# Tuning a minibinder against the glucitol operon repressor

The target is the glucitol operon repressor from Pseudomonadota, and the binder has 63 residues. All structures and binding effects here come from computation, not measurement.

Target sequence: MPNQKDIAAESGAPMIPEQRRELMLRQLRKHQVLSVHQLMDMFDCSHMTIRRDIALLEQEGRVYSVTGGVRIASQLHSEPSHQLKAVVELPQKQAMAKLAARLLHADMTIYLDAGTSTLEIVPHIKALSGMTVVTNDFGIVQALIDAPHVTVIHTGGQLDHSNQSCVGGLAVATLRQVVTDIAFISTSS

Starting binder: MYKVMVNIKDGGFEMPIVLRIRASSKEDAIRKAKDRLRDPVREYFPRNVDEMPADPEEVPENQ

Predicted starting complex, target first:
């Protein structure tokens, strides 16, 4: 793969981890599934480095671990996937999430509306104790699965396949019964 | 108790936030919401915050 070698030749140093992870996603979009050993060969990285990258990408919902390998999470039809939306303007979403996170403190109950911008608040929530997250979004639930110290309540309701979230009267009814200190809303355009 | 919607804005991005605030009136709830966004640690919030919250909605304590 020329991208890693190009960066190394330019700087005399290995590719930054974030750049390597983005290139891994490109390869996974092309091949759909790659083994850990294939990734080690492609990027000339140790097993531990590849596993760390995979763990980070999986935590972000961009890939799934399978036996002996990794598959891309984005598998949508003609419309941009929820996973593809998640990487668009990511640094800007992360900066917004950092500003929003200044409102957080321990022991809060928070509603996170479905969205790729609200998803970026999750790492800040994981850093706090006593937190409860209420959400209609499956991407947010997936991001919190490895955080057993966070209480997670999903609203349920009718699945919206394209947004990977629940909508409709049952979801609304659940929200009306839960008291939250703050709700972070997603503005989809 | 009141629910007050405010927007935070940064670099052309915005995020509506609903705050649950104990207040004596709609006007008190709006003032308290704005005050929460003006502390010294978040001083750039005032430059990036939309001060047009939706009308506060009075809610029971258990809502």
């Amino acid at each position: 793969m020329p991208n890693q070698k190009d960066i190394a030749a330019e700087s005399g140093a290995p590719m930054i981890p974030e750049q390597r992870r983005e290139l891994m996603l490109r390869q996974l979009r092309k091949h759909q599934v790659l083994s850990v050993h294939q990734l080690m060969d492609m990027f000339d990285c140790s097993h531990m480095t590849i596993r760390r990258d995979i763990a980070l990408l999986e935590q972000e919902g961009r890939v799934y671990s399978v036996t002996g390998g990794v598959r891309i999470a984005s598998q949508l039809h003609s419309e941009p996937s929820h996973q593809l939306k998640a990487v668009v303007e990511l640094p800007q979403k992360q900066a917004m999430a950092k500003l929003a996170a200044r409102l957080l403190h321990a022991d809060m109950t928070i509603y996170l509306d479905a969205g790729t911008s609200t998803l970026e608040i999750v790492p800040h929530i994981k850093a706090l104790s006593g937190m409860t997250v209420v959400t209609n979004d499956f991407g947010i639930v997936q991001a919190l699965i490895d955080a057993p110290h966070v209480t997670v309540i999903h609203t349920g309701g009718q699945l919206d396949h394209s947004n990977q979230s629940c909508v409709g009267g049952l979801a609304v009814a659940t929200l009306r019964q839960v008291v939250t200190d703050i709700a972070f809303i997603s503005t989809s355009s | 108790m009141y629910k007050v919607m405010v927007n935070i804005k940064d670099g052309g991005f915005e995020m509506p936030i609903v705050l649950r605030i104990r207040a004596s009136s709609k006007e008190d709830a709006i003032r308290k919401a704005k005050d929460r966004l003006r502390d010294p640690v978040r001083e750039y919030f005032p430059r990036n915050v939309d001060e047009m919250p939706a009308d506060p909605e009075e809610v029971p304590e258990n809502q």

The site combines a strand edge, around target A183 and I185, with a helical face carrying target M96, L99, R102 and L103. The binder's second strand pairs with that edge, while its first strand and helix lean on the helical face. Residues not labelled as the target's are the binder's. Each variant is built on, and compared with, the best design so far, the incumbent.

## 1. F13W, R20V, R42E

With F13W, R20V and R42E, affinity for the target will probably decrease. In the starting design, F13 rests against target E89 and Q92, R20 against target V179 and D181, and R42 against target R102. The variant cannot be placed reliably on the target, so there are no new contacts to read and no single change to blame.

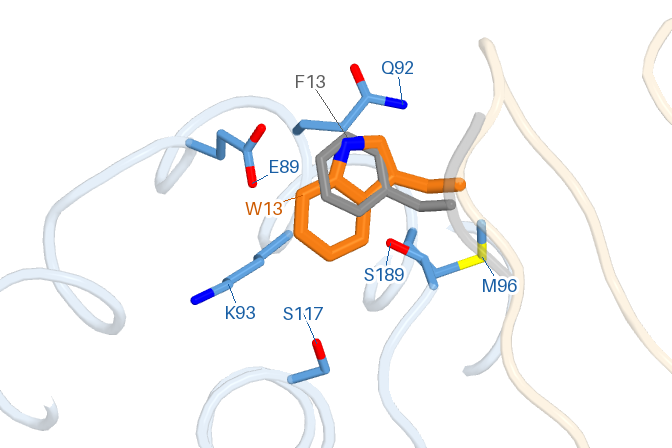
F13W near target E89, Q92, K93 and M96, with the old side chain gray, the new one orange and target residues blue. Throughout, dashed lines are the polar contacts of just the one model drawn; the text follows the consensus of the predictions, so the two can differ.

## 2. N62M

Judged against the incumbent, the N62M variant's predicted hold is neither firmer nor looser. Either side chain only grazes target V179 from the binder's tail, so the added hydrophobicity probably has little to bury. Elsewhere, R42 comes close to the like charge of target R102. The starting design stays.

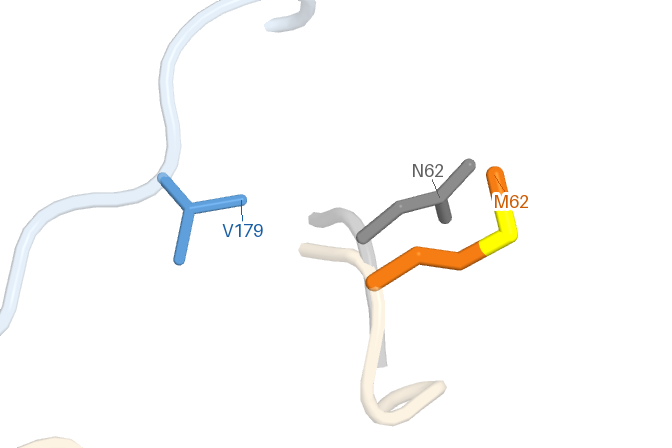
N62M beside target V179.

## 3. R20H

If R20H were made, binding would probably be compromised. Histidine keeps the main-chain hydrogen bond to target D181 and adds hydrogen bonds to target T180, but loses target V179. Those new bonds apparently do not make up for arginine's reach, or perhaps its positive charge beside an aspartate.

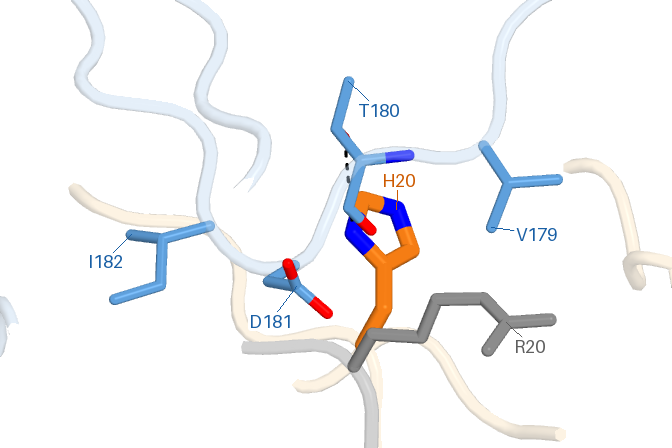
R20H among target V179, T180, D181 and I182.

## 4. N48D

The binder bearing N48D is predicted to stick better than the incumbent, and takes its place. Neither residue at this loop position engages the target consistently, so the contacts do not explain the gain.

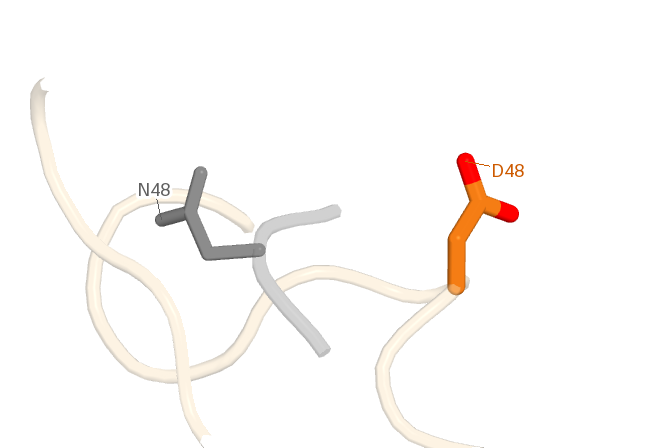
N48D, with no target residue close enough to draw.

## 5. R36K, P40L, P56A

With R36K, P40L and P56A, affinity is expected to increase greatly, and all three are carried forward. In the helix, P40 has no persistent contact, whereas L40 lies against target L99, R102 and L103. R36 and P56 only brush the target, and their replacements withdraw.

The pose also shifts. E43 forms a salt bridge with target R102, F13 reaches target M96 and E14 meets target T187, while I8 and M15 give up some packing. Leucine against leucines is an attractive explanation, but with three changes and a new pose it cannot claim the credit.

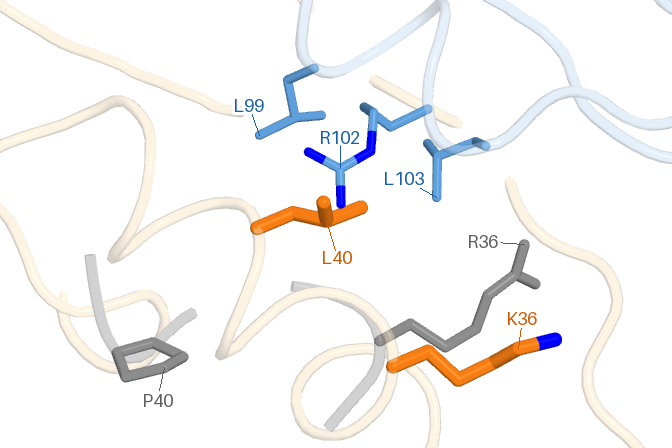
P40L and R36K, with target L99, R102 and L103.

## 6. K26D, A54S

The K26D, A54S variant has a firmer modelled hold and becomes the incumbent. Neither position settles against the target, before or after. Elsewhere, I8 regains target M96 and M15 regains target S117 and T118, while I17 leaves target L103. Any benefit is presumably indirect.

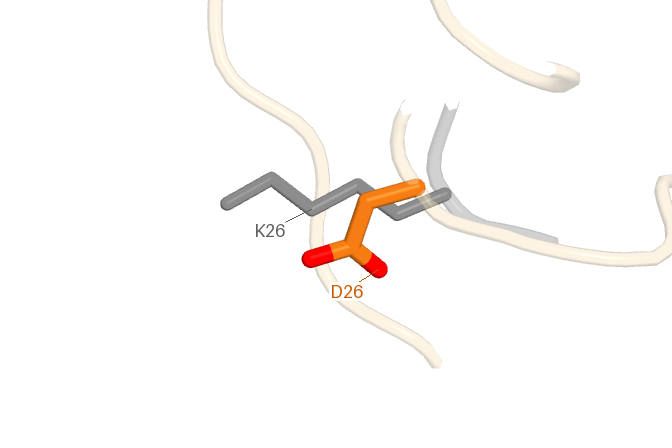
K26D, with no target residue within drawing range.

## 7. D10M

If D10M were made, binding would probably be severely compromised. D10, in the first strand, sits against target Q92. Methionine goes instead to target M96, and I17 trades that residue for target L103. A hydrophobic side chain here may compete for a surface that the binder already covers.

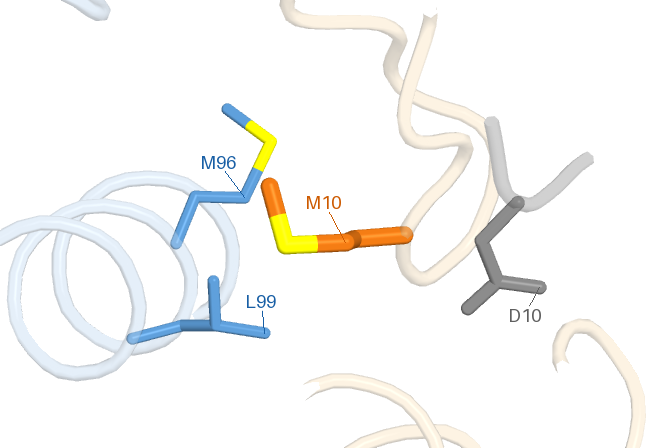
D10M near target M96 and L99.

## 8. L40Q, Y44M

The binder bearing L40Q and Y44M is predicted to stick far worse than the incumbent. Q40 hydrogen-bonds to target R102 but lets go of target L103. M44 keeps target K98 and L99 and adds target A95, but cannot supply the tyrosine's hydrogen bond to target R102. A polar amide beside leucines and the missing aromatic ring are both plausible costs, and this variant cannot separate them.

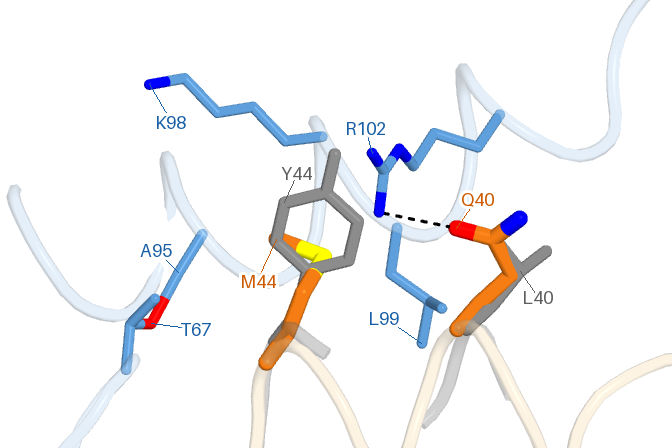
L40Q and Y44M, with target A95, K98, L99 and R102.

## 9. K3H, I30L, P46G

With K3H, I30L and P46G, affinity will probably increase, and this becomes the incumbent. H3 just reaches target T67 and G68, which lysine does not, while positions 30 and 46 remain out of steady contact. V18 now meets target T67, and R20 recovers its packing and main-chain hydrogen bond with target D181. The strand may be better seated, though which change does it is unresolved.

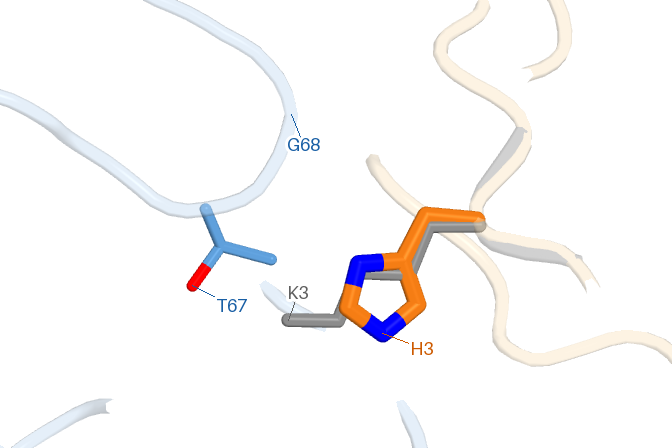
K3H beside target T67 and G68.

## 10. M5N, L40E

Against the incumbent, the M5N, L40E variant's computed hold is much looser. N5 drops the methionine's faint contacts around target S35. E40 makes a salt bridge with target R102 and keeps target L103, but loses target L99. The pose moves, pulling I8 off target M96, D10 off target Q92 and F13 off target K93. A charge beside the leucine patch may cost more than the ion pair returns, although M5N could contribute.

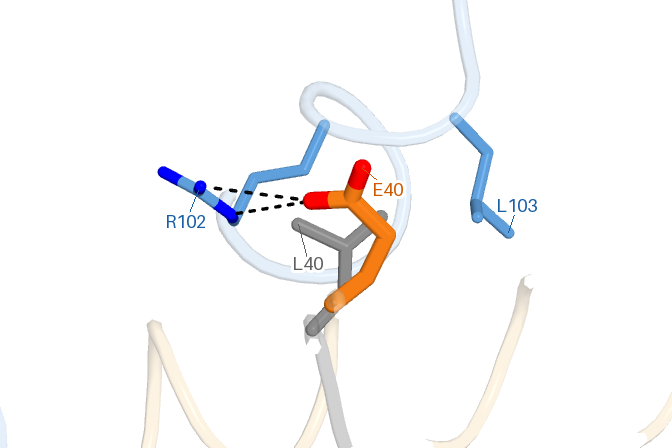
L40E with target R102 and L103.

## 11. D10Q, V18I

If D10Q and V18I were made, binding would probably be about the same, so the incumbent stays. Q10 retains only a light touch on target Q92. I18 preserves the main-chain hydrogen bond to target A183 and exchanges target T67 and G68 for target I185. Set beside D10M, this suggests that position 10 can do without its charge if it stays polar.

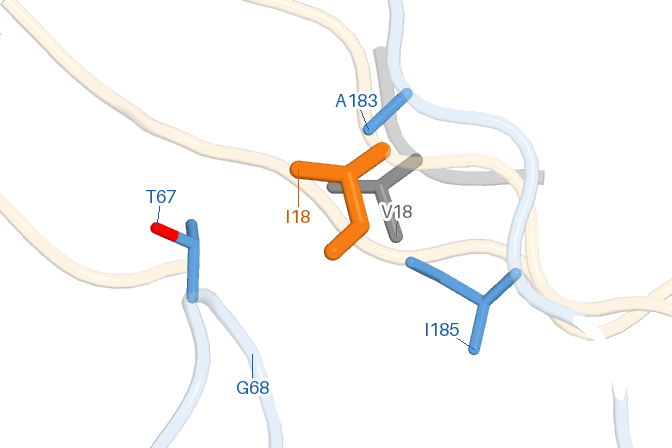
V18I among target T67, G68, A183 and I185.

## 12. E14L

The binder bearing E14L is predicted to stick about as well as the incumbent, and is not kept. Leucine stays against target T187, adds a backbone hydrogen bond to it and reaches target Q32. These neighbours are polar, so they may offer a hydrophobic side chain little reward.

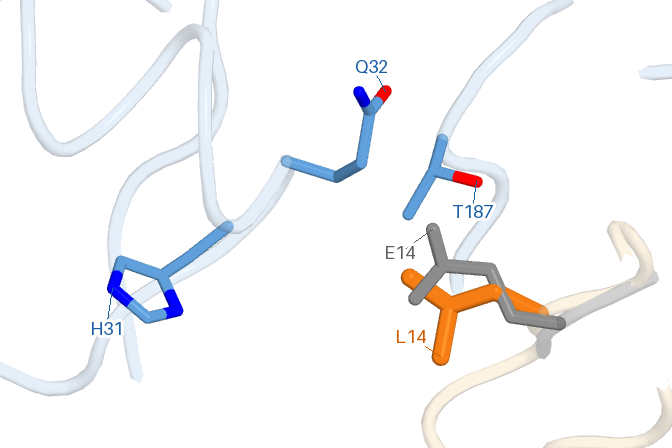
E14L near target H31, Q32 and T187.

## 13. Y2F, P16D, L40P

With Y2F, P16D and L40P, affinity will probably stay put, as does the incumbent. Position 2 remains off the interface. D16 loses proline's packing against target I185 and T187 but keeps the main-chain bond to target I185. P40 touches target L99 and R102, leaving target L103, which I17 picks up. V41 reaches target L99, and Y44 loses its hydrogen bond to target R102.

Restoring proline without an evident penalty cautions against crediting leucine alone in variant 5. Neighbours may compensate, or the other changes may mask a loss.

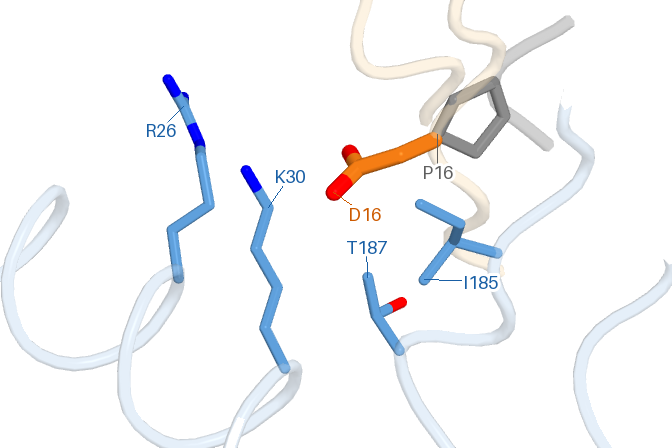
P16D with target R26, K30, I185 and T187.

## 14. P16W, L40W, Q63N

The predicted hold of the P16W, L40W, Q63N variant is looser than the incumbent's. W16 keeps the main-chain bond to target I185 but turns its ring toward target V33. W40 extends to target A95 and K98, hydrogen-bonding to the backbone of the former, and abandons target L103. Position 63 still skims target V179. I8, D10 and F13 lose the same partners as in variant 10, so the added bulk may be unseating them.

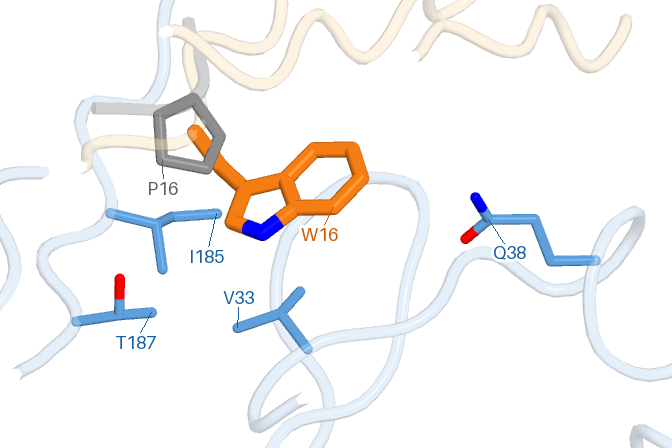
P16W near target V33, Q38, I185 and T187.

## 15. D55S

If D55S were made, binding would probably be essentially untouched, and the incumbent stands. D55, in the third strand, hydrogen-bonds to target S35 and lies against target H37. Serine maintains neither contact, which suggests that this polar patch contributes little net affinity.

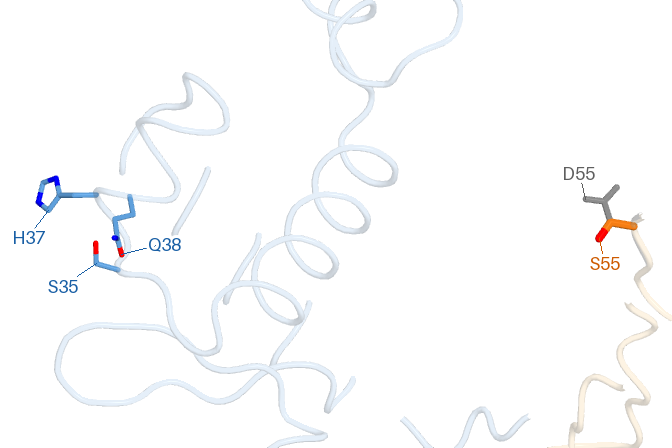
D55S beside target S35, H37 and Q38.

## 16. E14Q, P16G

The binder bearing E14Q and P16G is expected to stick about as well as the incumbent, which remains. Q14 still meets target T187, and even glycine preserves the main-chain bond to target I185, as every residue tried at position 16 does. N7 gains a hydrogen bond to target T187 while R20 slips off target D181, perhaps an even trade.

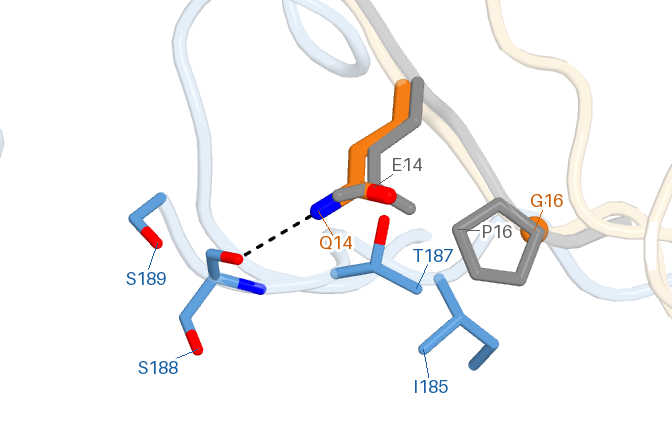
P16G and E14Q along target I185, T187, S188 and S189.

## 17. I8H, D55T, Q63D

With I8H, D55T and Q63D, affinity is predicted to fall steeply. H8 touches target M96 as isoleucine does, T55 releases target S35 and H37, and position 63 remains marginal. F45 also loses target Q92. Since D55S sheds the same contacts without predicted cost, a polar imidazole against methionine is the likeliest cause, though I8H is not tested alone.

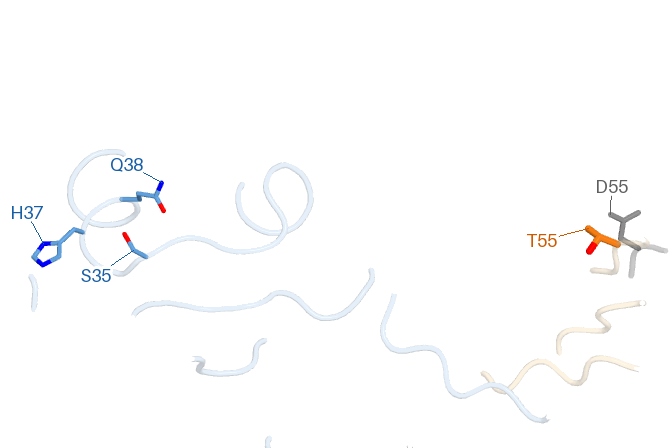
D55T with target S35, H37 and Q38.

## 18. M5L, F13H, R20I

Judged against the incumbent, the M5L, F13H, R20I variant's modelled hold is far looser. L5 gives up the methionine's glancing contacts. H13 keeps target Q92 and M96 but loses target K93 and the backbone hydrogen bond to target E89. I20 loses target V179 and the main-chain bond to target D181. I8 and M15 shed packing too. Both ends of the second strand seem weakened, consistent with R20H, but the blame cannot be apportioned.

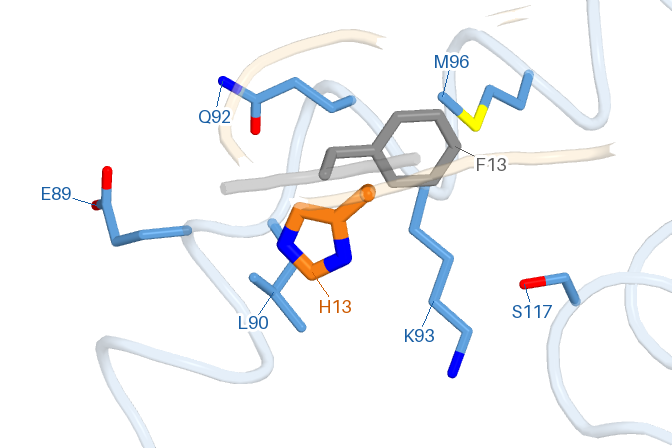
F13H among target E89, Q92, K93 and M96.

## The resulting design

The best design overall is variant 9, carrying K3H, K26D, I30L, R36K, P40L, P46G, N48D, A54S and P56A. It is predicted to bind far better than the start, with a confidently modelled interface.

Final binder: MYHVMVNIKDGGFEMPIVLRIRASSDEDALRKAKDKLRDLVREYFGRDVDEMPSDAEEVPENQ

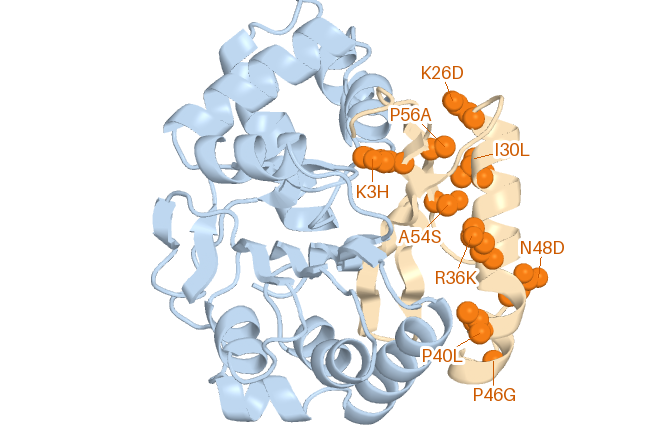
The final complex, with the target pale blue, the binder pale orange and side chains that differ from the start as orange spheres.

## What this target wants

The predictions favor a strand paired with the target's edge, through main-chain bonds from positions 16, 18 and 20 to target I185, A183 and D181. Position 16 tolerates aspartate or glycine. Position 20 prefers arginine, and every variant replacing it is predicted to bind less well.

They also favor hydrophobic cover for the helical face: I8, F13, M15 and I17 around target M96, with L37, L40 and F45 over target L99 and L103. Position 40 appears to suit a modest nonpolar residue, leucine or proline, and target R102 finds polar partners in E43 and Y44. Position 10 is best kept polar, while positions 14, 55 and 62 look permissive.

Avoid methionine at position 10 and histidine at 20, each unfavorable on its own. On evidence from combined changes only, be wary of histidine at 8 or 13, of glutamine, glutamate or tryptophan at 40, and of replacing F13 or Y44. An extra hydrogen bond or salt bridge is no assurance of better predicted binding here, especially when it comes at the expense of existing packing.